Designing an antibody against a Sphingobacteriales SprT-like protein

Our target is an SprT-like domain-containing protein from Sphingobacteriales, possibly just one domain of it: MRKQPAKMVKPANPKMDKTLKQKYKEDFAALTTLVNSFDPCGLIGSGAPPDEYDCLTHKLLSAVYNKKTLQELKDLVLHELTHHFAVLPDTATLEEPVKSRFYNNLNNLLAALENKFY

Our starting binder is an antibody Fv: VH: EVQLVESGGGLVKPGGSLRLSCAASGFTFSDVRMNWVRQAPGKGLEWVGRIRSKAYGGPTDYAAPVKGRFTISRDDSKNTLYLQMNSLKSEDTAVYYCTTGDLRSPGQSYFAYWGQGTLVTVSS VL: QSVLTQPPSVSGAPGQRVTISCTGSSSNIGGLVLVYWYQQLPGTAPKLIIYGNYKRASGVPDRFSASKSGPSASLAITGLQAEDEADYYCQSPGDKGTPSPVFGTGTKVTVL

Backbone model:
Amino acid sequence: MRKQPAKMVKPANPKMDKTLKQKYKEDFAALTTLVNSFDPCGLIGSGAPPDEYDCLTHKLLSAVYNKKTLQELKDLVLHELTHHFAVLPDTATLEEPVKSRFYNNLNNLLAALENKFY
Amino acid sequence: EVQLVESGGGLVKPGGSLRLSCAASGFTFSDVRMNWVRQAPGKGLEWVGRIRSKAYGGPTDYAAPVKGRFTISRDDSKNTLYLQMNSLKSEDTAVYYCTTGDLRSPGQSYFAYWGQGTLVTVSS
Amino acid sequence: QSVLTQPPSVSGAPGQRVTISCTGSSSNIGGLVLVYWYQQLPGTAPKLIIYGNYKRASGVPDRFSASKSGPSASLAITGLQAEDEADYYCQSPGDKGTPSPVFGTGTKVTVL
């Protein structure tokens, strides 16, 4: 196998890399819609820009690509809400009616993730 | 070593214009949302506006009192944020701060890093 | 037209506890909505001290704490020290459908 010349910049890898970047971009946009609909900290509903959850969306998409289970995705979301966003110190202390709304919305997110990516 | 350094403040007459600059260093400027916040002498904090990163097309948002008069822009090649202020009024007299959120959490609506501010005085 | 109302001033002797309330004029801070807190020492830029409803920013002493109950948020300073004499602001991410972060009216803390 001969090495490619240093000036050759069009091997199949550049095309594959470009295709993978486009798939990531499309998946990120789709997941952004789902996470923003979930809106667990009321940020989107308060009028914040649609990129407020991008950190969570990136972590979720990475977990999806690494084939994490739905339970692991759920745990990731709960961890980010209590540690990264600090919206409350422990989701186990949620009380009704907020508790039921939160977990219903979270389950809807997890179902949408399963339908879209699994 | 995040640094934000505002400049361009000064005395200007009502109806005049002024352009503020904010030089940024210590982070990837092009990846982050930037804001202007002002504080009139002896008064509280007031958000002026923001510009999102180039990845989102650089959209801007403004507080109602400045909308249509102020324009936020950025030059990512120079790591510089700008505030163009036109049709200035006496109520625009304030220290103007350049701010951004926690760089680990882009997209949060809080202000983790602040410059020292530059004073704009609008007086006849 | 969103307003976050704070008391204009509070005071305490060294070592005491003071609290600063932050109350929305609408439901914009109810439920799980985030409220942030800032300290502004005289002649300086503001400094973030609480991000999220309770989490201290890096380097902030644990004598600062925050909590939220319904439409009210609270900042507490225990073990009050002379260096805590400053203005304090709460802030919300915005008001329904407007992209305008809202600061509270500000509270001056005086150490007696």

Numbering runs sequentially along each chain. H: and L: mark the antibody's heavy and light chains, and unprefixed residues belong to the target. All structures and binding effects here are model predictions, so experiments might show something different.

The site spans loops and helices. The heavy chain mainly faces Pro49 and the acidic Asp51, Glu52 and Asp54. The light chain covers a largely hydrophobic surface, including Cys41, Leu43, Ala86 through Pro89, Leu94 and Val98. Each mutant is built on, and compared with, the best design so far, our working design.

1. We begin with lysine in place of H:Arg52, which lies against Pro49 and forms a salt bridge with Asp51, and asparagine in place of L:Asp95, whose backbone hydrogen-bonds to that of Ser46. This mutant is predicted to be a far weaker hit than the starting design. It has no reliable pose, so contacts cannot tell us why. Lysine keeps the charge but loses arginine's broad, flat tip, though either mutation could be responsible.

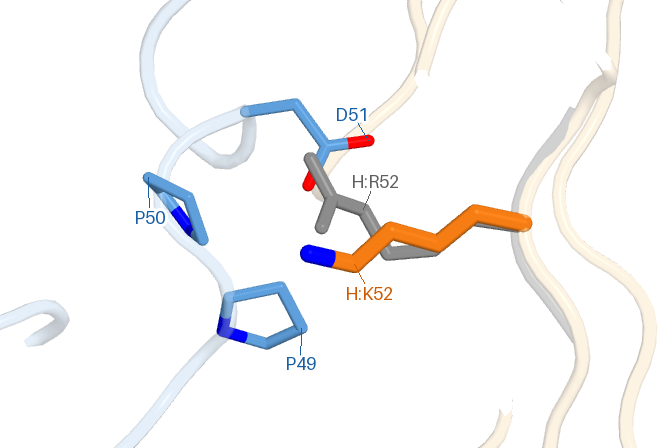
Lysine in place of H:Arg52 is overlaid on the earlier pose near Pro49, Pro50 and Asp51, with the old side chain gray, the new one orange and target residues blue. Throughout, dashed lines are the polar contacts of just the one model drawn; the text goes by what most predictions agree on, which may be fewer bonds.

2. Next comes aspartate in place of H:Gln108, which touches Phe85 and makes a backbone hydrogen bond to Glu52. With it comes tyrosine in place of L:Asn53, which hydrogen-bonds to the backbone of Ala86 and Val87. Basically, the pair pushes predicted binding downward. Again the pose is uncertain. Aspartate may repel Glu52, and tyrosine may be too bulky for its place.

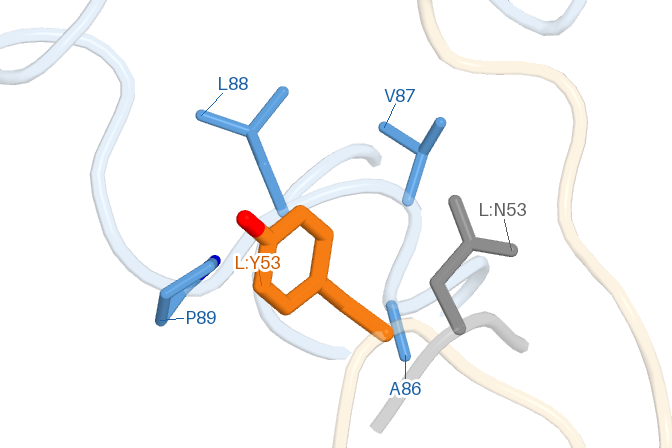
Tyrosine in place of L:Asn53 is overlaid on the earlier pose beside Ala86 through Pro89.

3. Now take proline in place of L:Leu34, which rests against Cys41, Leu43 and Val87. In the model, this appears to enhance binding greatly, and it becomes the working design. Proline touches the same residues, and the small shifts nearby do not explain so large a gain. Perhaps its ring stiffens the loop in a suitable shape.

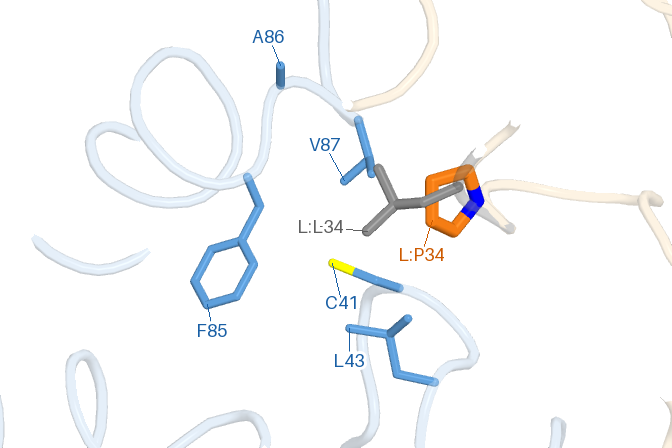
Proline in place of L:Leu34 is shown with Cys41, Leu43 and Val87.

4. Here we have leucine in place of H:Gln108, which now only grazes Glu52, and tyrosine in place of L:Pro99, which just brushes Gly47. The change seems to help predicted binding, and we carry both mutations forward. Leucine nestles against Glu52, His84 and Phe85, while tyrosine covers Ala48, Pro49 and Pro50. Both plausibly bury more nonpolar surface, but we cannot divide the credit.

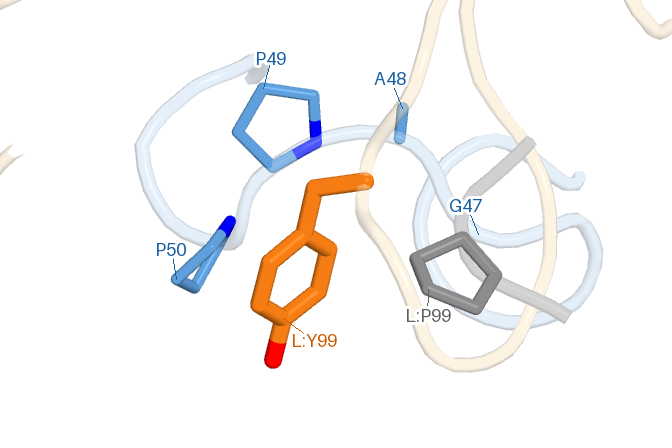
Tyrosine in place of L:Pro99 is shown beside Gly47 through Pro50.

5. Consider isoleucine in place of H:Leu108, the residue lying against Glu52, His84 and Phe85. This is a weaker predicted hit than the working design. Isoleucine keeps only Phe85. H:Ser109 also loses a hydrogen bond to Glu52, and H:Arg33 its salt bridge with Asp51. The isomers are similarly hydrophobic, so branching next to the backbone is the likely problem.

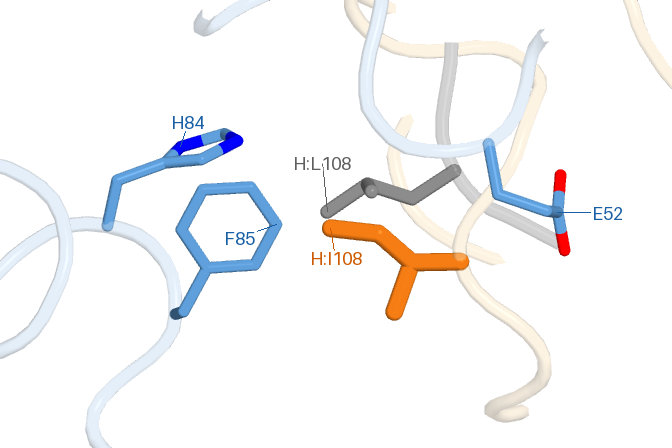
Isoleucine in place of H:Leu108 is shown with Glu52, His84 and Phe85.

6. This mutant has arginine in place of H:Tyr56, which contacts Asp51 and hydrogen-bonds to Asp54. It also has isoleucine in place of L:Lys55, which touches Ala86 and hydrogen-bonds to the His83 backbone. Predicted binding basically goes nowhere, and we keep the working design. Arginine forms salt bridges with Asp51 and Asp54, and isoleucine leans on His83 and Ala86. The new interactions may merely offset those surrendered.

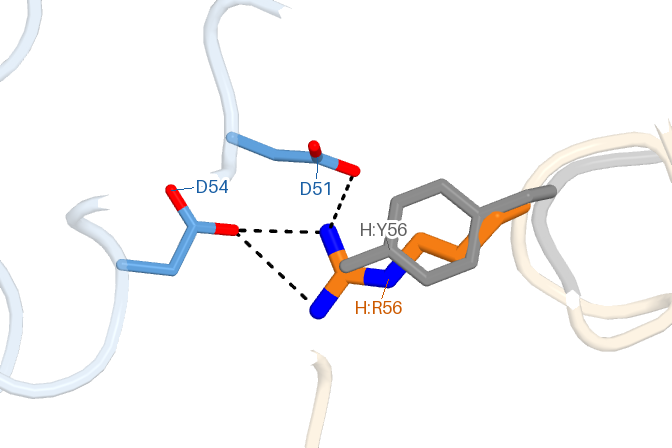
Arginine in place of H:Tyr56 is shown near Asp51 and Asp54, with the old binder overlaid on the new pose.

7. Again arginine in place of H:Tyr56 changes the partner of Asp51 and Asp54, now alongside tyrosine in place of L:Gly31, which has no steady contact. The modeled combination appears to impair binding. The salt bridges return, and L:Tyr31 reaches Leu94, Val98 and the Thr93 backbone. These contacts do not explain the decline, although exposed salt bridges often gain little because charges must shed water to form them.

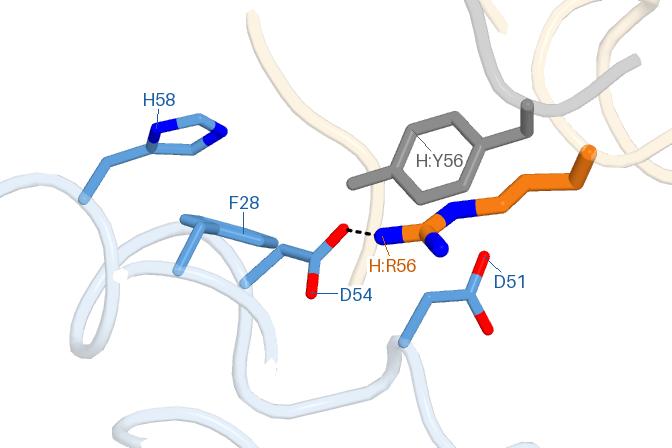
Arginine in place of H:Tyr56 is shown with Asp51, Asp54, Phe28 and His58.

8. Now pair tyrosine in place of the noncontacting L:Gly31 with isoleucine in place of L:Lys55, the neighbor of His83 and Ala86. This seems to do essentially nothing to predicted binding, so neither is kept. Tyrosine meets Leu94 and Val98, and isoleucine meets His83 and Ala86. The lysine's hydrogen bond goes, as does the contact of L:Pro93 with Leu43, so gains and losses may cancel.

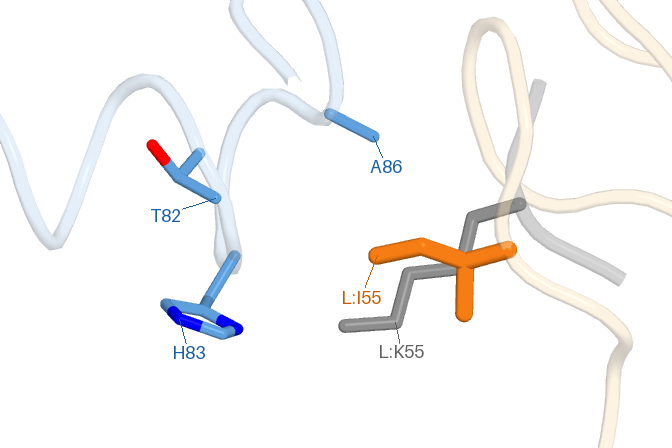
Isoleucine in place of L:Lys55 is shown beside Thr82, His83 and Ala86.

9. We try tyrosine in place of the noncontacting L:Gly31 with serine in place of H:Asp102, which only skims His84. The mutant is a weaker predicted hit than the working design. Tyrosine again finds Leu94 and Val98, while serine has no steady partner. The contacts offer little explanation, though the aspartate might support its own loop.

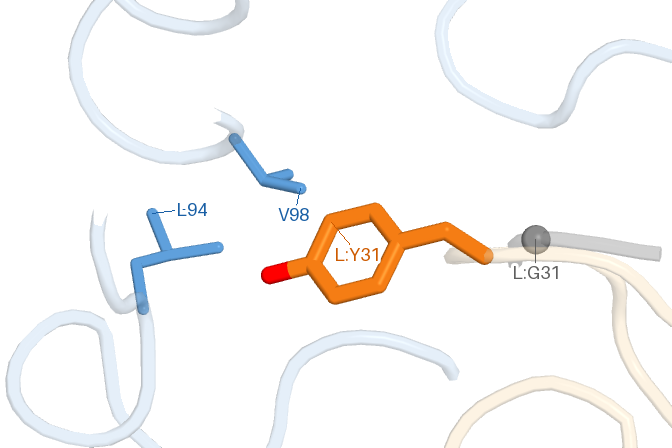
Tyrosine in place of L:Gly31 is shown near Leu94 and Val98.

10. This time tyrosine in place of L:Gly31 comes with alanine in place of L:Ser100, and neither old residue steadily touches the target. Basically, the pair pushes predicted binding upward, giving a new working design. Tyrosine sits differently here, against Cys41, Gly42, Val98 and Arg101, while L:Leu32 gains Cys41, Leu94 and Val98. Alanine makes no steady contact but may help the light-chain loops settle. Since the earlier L:Tyr31 mutants brought no gain, we credit the combination.

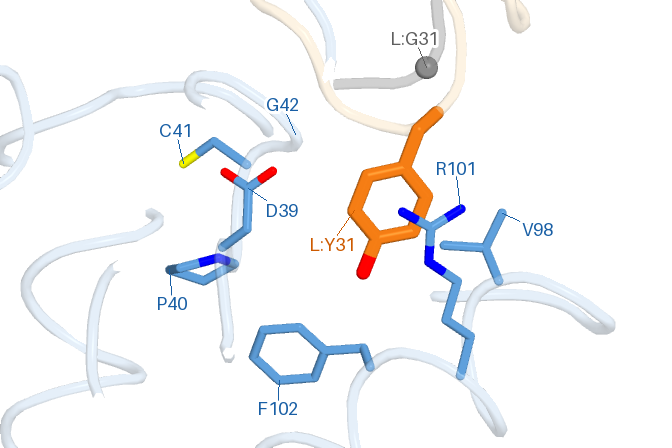
Tyrosine in place of L:Gly31 is shown with Cys41, Gly42, Val98 and Arg101.

11. Take phenylalanine in place of L:Tyr31, which occupies that patch, and proline in place of L:Leu32, which touches Cys41, Val87, Leu94 and Val98. In the model, this appears to impair binding severely. Phenylalanine shifts to Leu88, Leu94 and Val98, and proline retains only Cys41. Backbone hydrogen bonding between L:Val33 and Cys41 disappears, as does the hold of L:Asn53 on Val87. Proline may distort the loop here, though the missing hydroxyl could also matter.

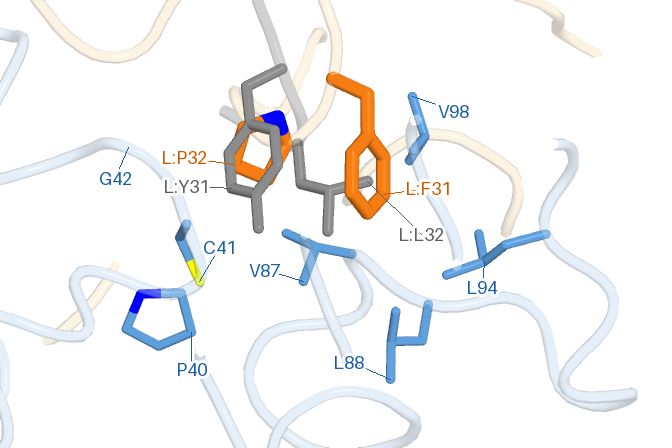
Phenylalanine in place of L:Tyr31 and proline in place of L:Leu32 are shown with Cys41, Val87, Leu88, Leu94 and Val98.

12. Next is glycine in place of L:Asn53, which rests on Val87 and hydrogen-bonds to the backbone there and at Ala86. The change seems to hurt predicted binding. Glycine scarcely reaches Ala86, and even the backbone-to-backbone bond is gone. Asparagine probably both grips the target and steadies its own loop.

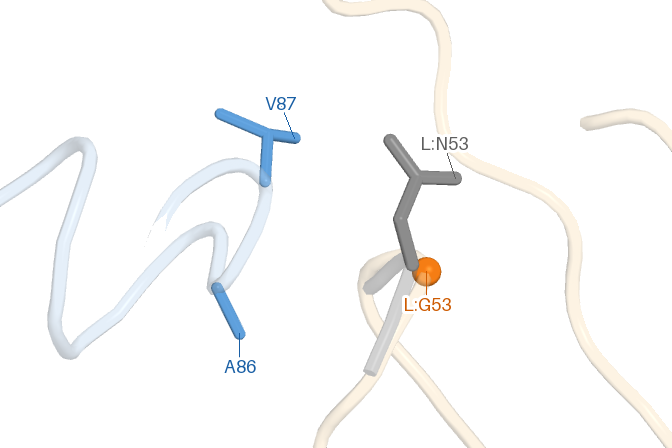
Glycine in place of L:Asn53 is shown beside Ala86 and Val87.

13. Here is alanine in place of H:Asp31, which has no steady contact, with glutamine in place of L:Tyr31, which meets Cys41, Gly42, Val98 and Arg101. We get a weaker predicted hit than the working design. Alanine stays clear of the target, while glutamine turns toward Leu94 and hydrogen-bonds to the backbone of Thr93 and Glu95. L:Leu32 and L:Val33 lose their contacts with Cys41, suggesting that the new bonds cannot replace that anchorage.

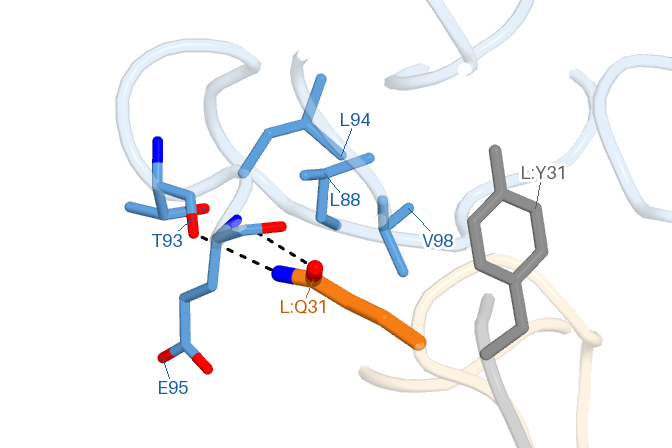
Glutamine in place of L:Tyr31 is shown near Thr93, Leu94 and Glu95, with the old binder overlaid on the new pose.

14. Now we put leucine in place of H:Arg50, which grazes Pro49, and tryptophan in place of H:Tyr56, which contacts Asp51 and hydrogen-bonds to Asp54. This pushes predicted binding sharply downward. Leucine also only grazes Pro49. Tryptophan lies against Pro50 and Asp51 but gives up Asp54, and H:Arg52 loses its salt bridge with Asp51. The acidic patch probably needs those polar partners, and removing a nearby positive charge may add to the cost.

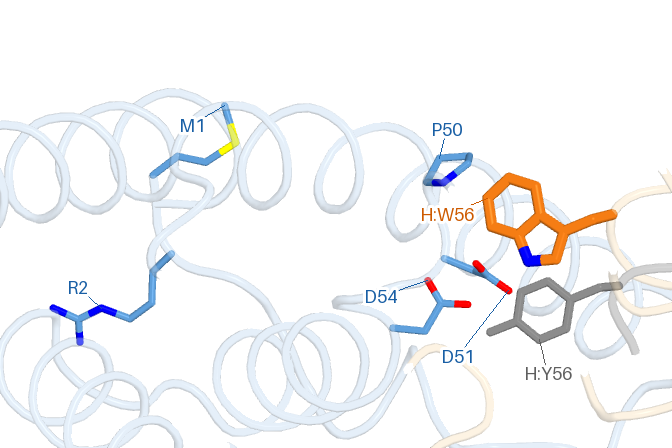
Tryptophan in place of H:Tyr56 is shown with Pro50, Asp51 and Asp54.

15. Consider aspartate in place of H:Ser109, which hydrogen-bonds to Glu52, and tryptophan in place of L:Tyr31, the partner of Cys41, Gly42, Val98 and Arg101. The modeled pair appears to impair binding heavily. Aspartate brings negative charge close to Glu52, and tryptophan keeps only Val98. Repulsion and a poorly fitting ring are both plausible causes.

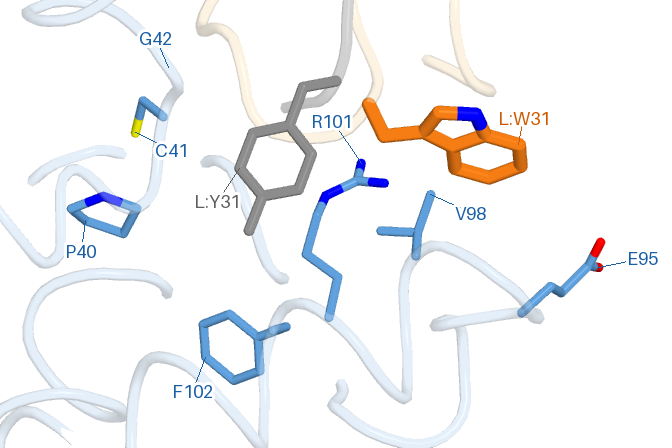
Tryptophan in place of L:Tyr31 is shown with Cys41, Gly42, Val98 and Arg101.

The best design overall is mutant 10, carrying H:Leu108, L:Tyr31, L:Pro34, L:Tyr99 and L:Ala100. Its modeled interface is confident, and it is predicted to bind far better than the start.

Here is its sequence: VH: EVQLVESGGGLVKPGGSLRLSCAASGFTFSDVRMNWVRQAPGKGLEWVGRIRSKAYGGPTDYAAPVKGRFTISRDDSKNTLYLQMNSLKSEDTAVYYCTTGDLRSPGLSYFAYWGQGTLVTVSS VL: QSVLTQPPSVSGAPGQRVTISCTGSSSNIGYLVPVYWYQQLPGTAPKLIIYGNYKRASGVPDRFSASKSGPSASLAITGLQAEDEADYYCQSPGDKGTYAPVFGTGTKVTVL

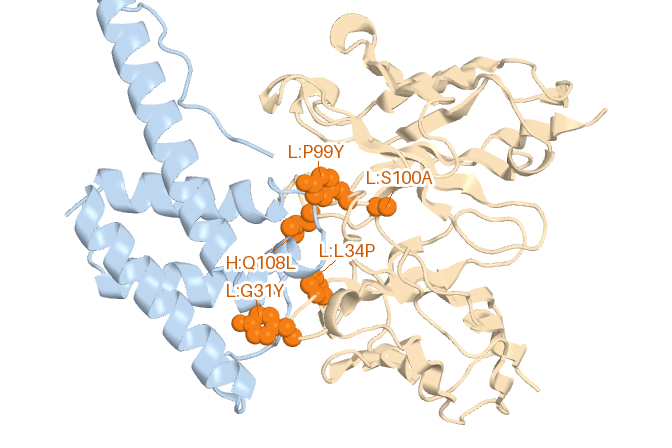
The whole final complex is shown with the target pale blue, the binder pale orange and side chains that differ from the start as orange spheres.

So what does this target want? At Asp51, Glu52 and Asp54, the predictions favor positive charges and hydrogen-bond donors: H:Arg33, H:Arg52, H:Tyr56 and H:Ser109. Beside His84 and Phe85 they favor leucine at H:108, and over Ala48 through Pro50, the ring of L:Tyr99. Around Cys41, Leu43, Val87 and Val98 they favor the close nonpolar fit of L:Tyr31, L:Leu32 and L:Pro34, with that tyrosine accompanied by L:Ala100. The compact amide of L:Asn53 suits the backbone at Ala86 and Val87.

The predictions argue against isoleucine at H:108 and glycine at L:53. Less certainly, because these mutations came in pairs, they discourage acidic side chains near Glu52, proline at L:32, tyrosine at L:53, and replacing H:Arg52, H:Tyr56 or L:Tyr31, even with similar residues.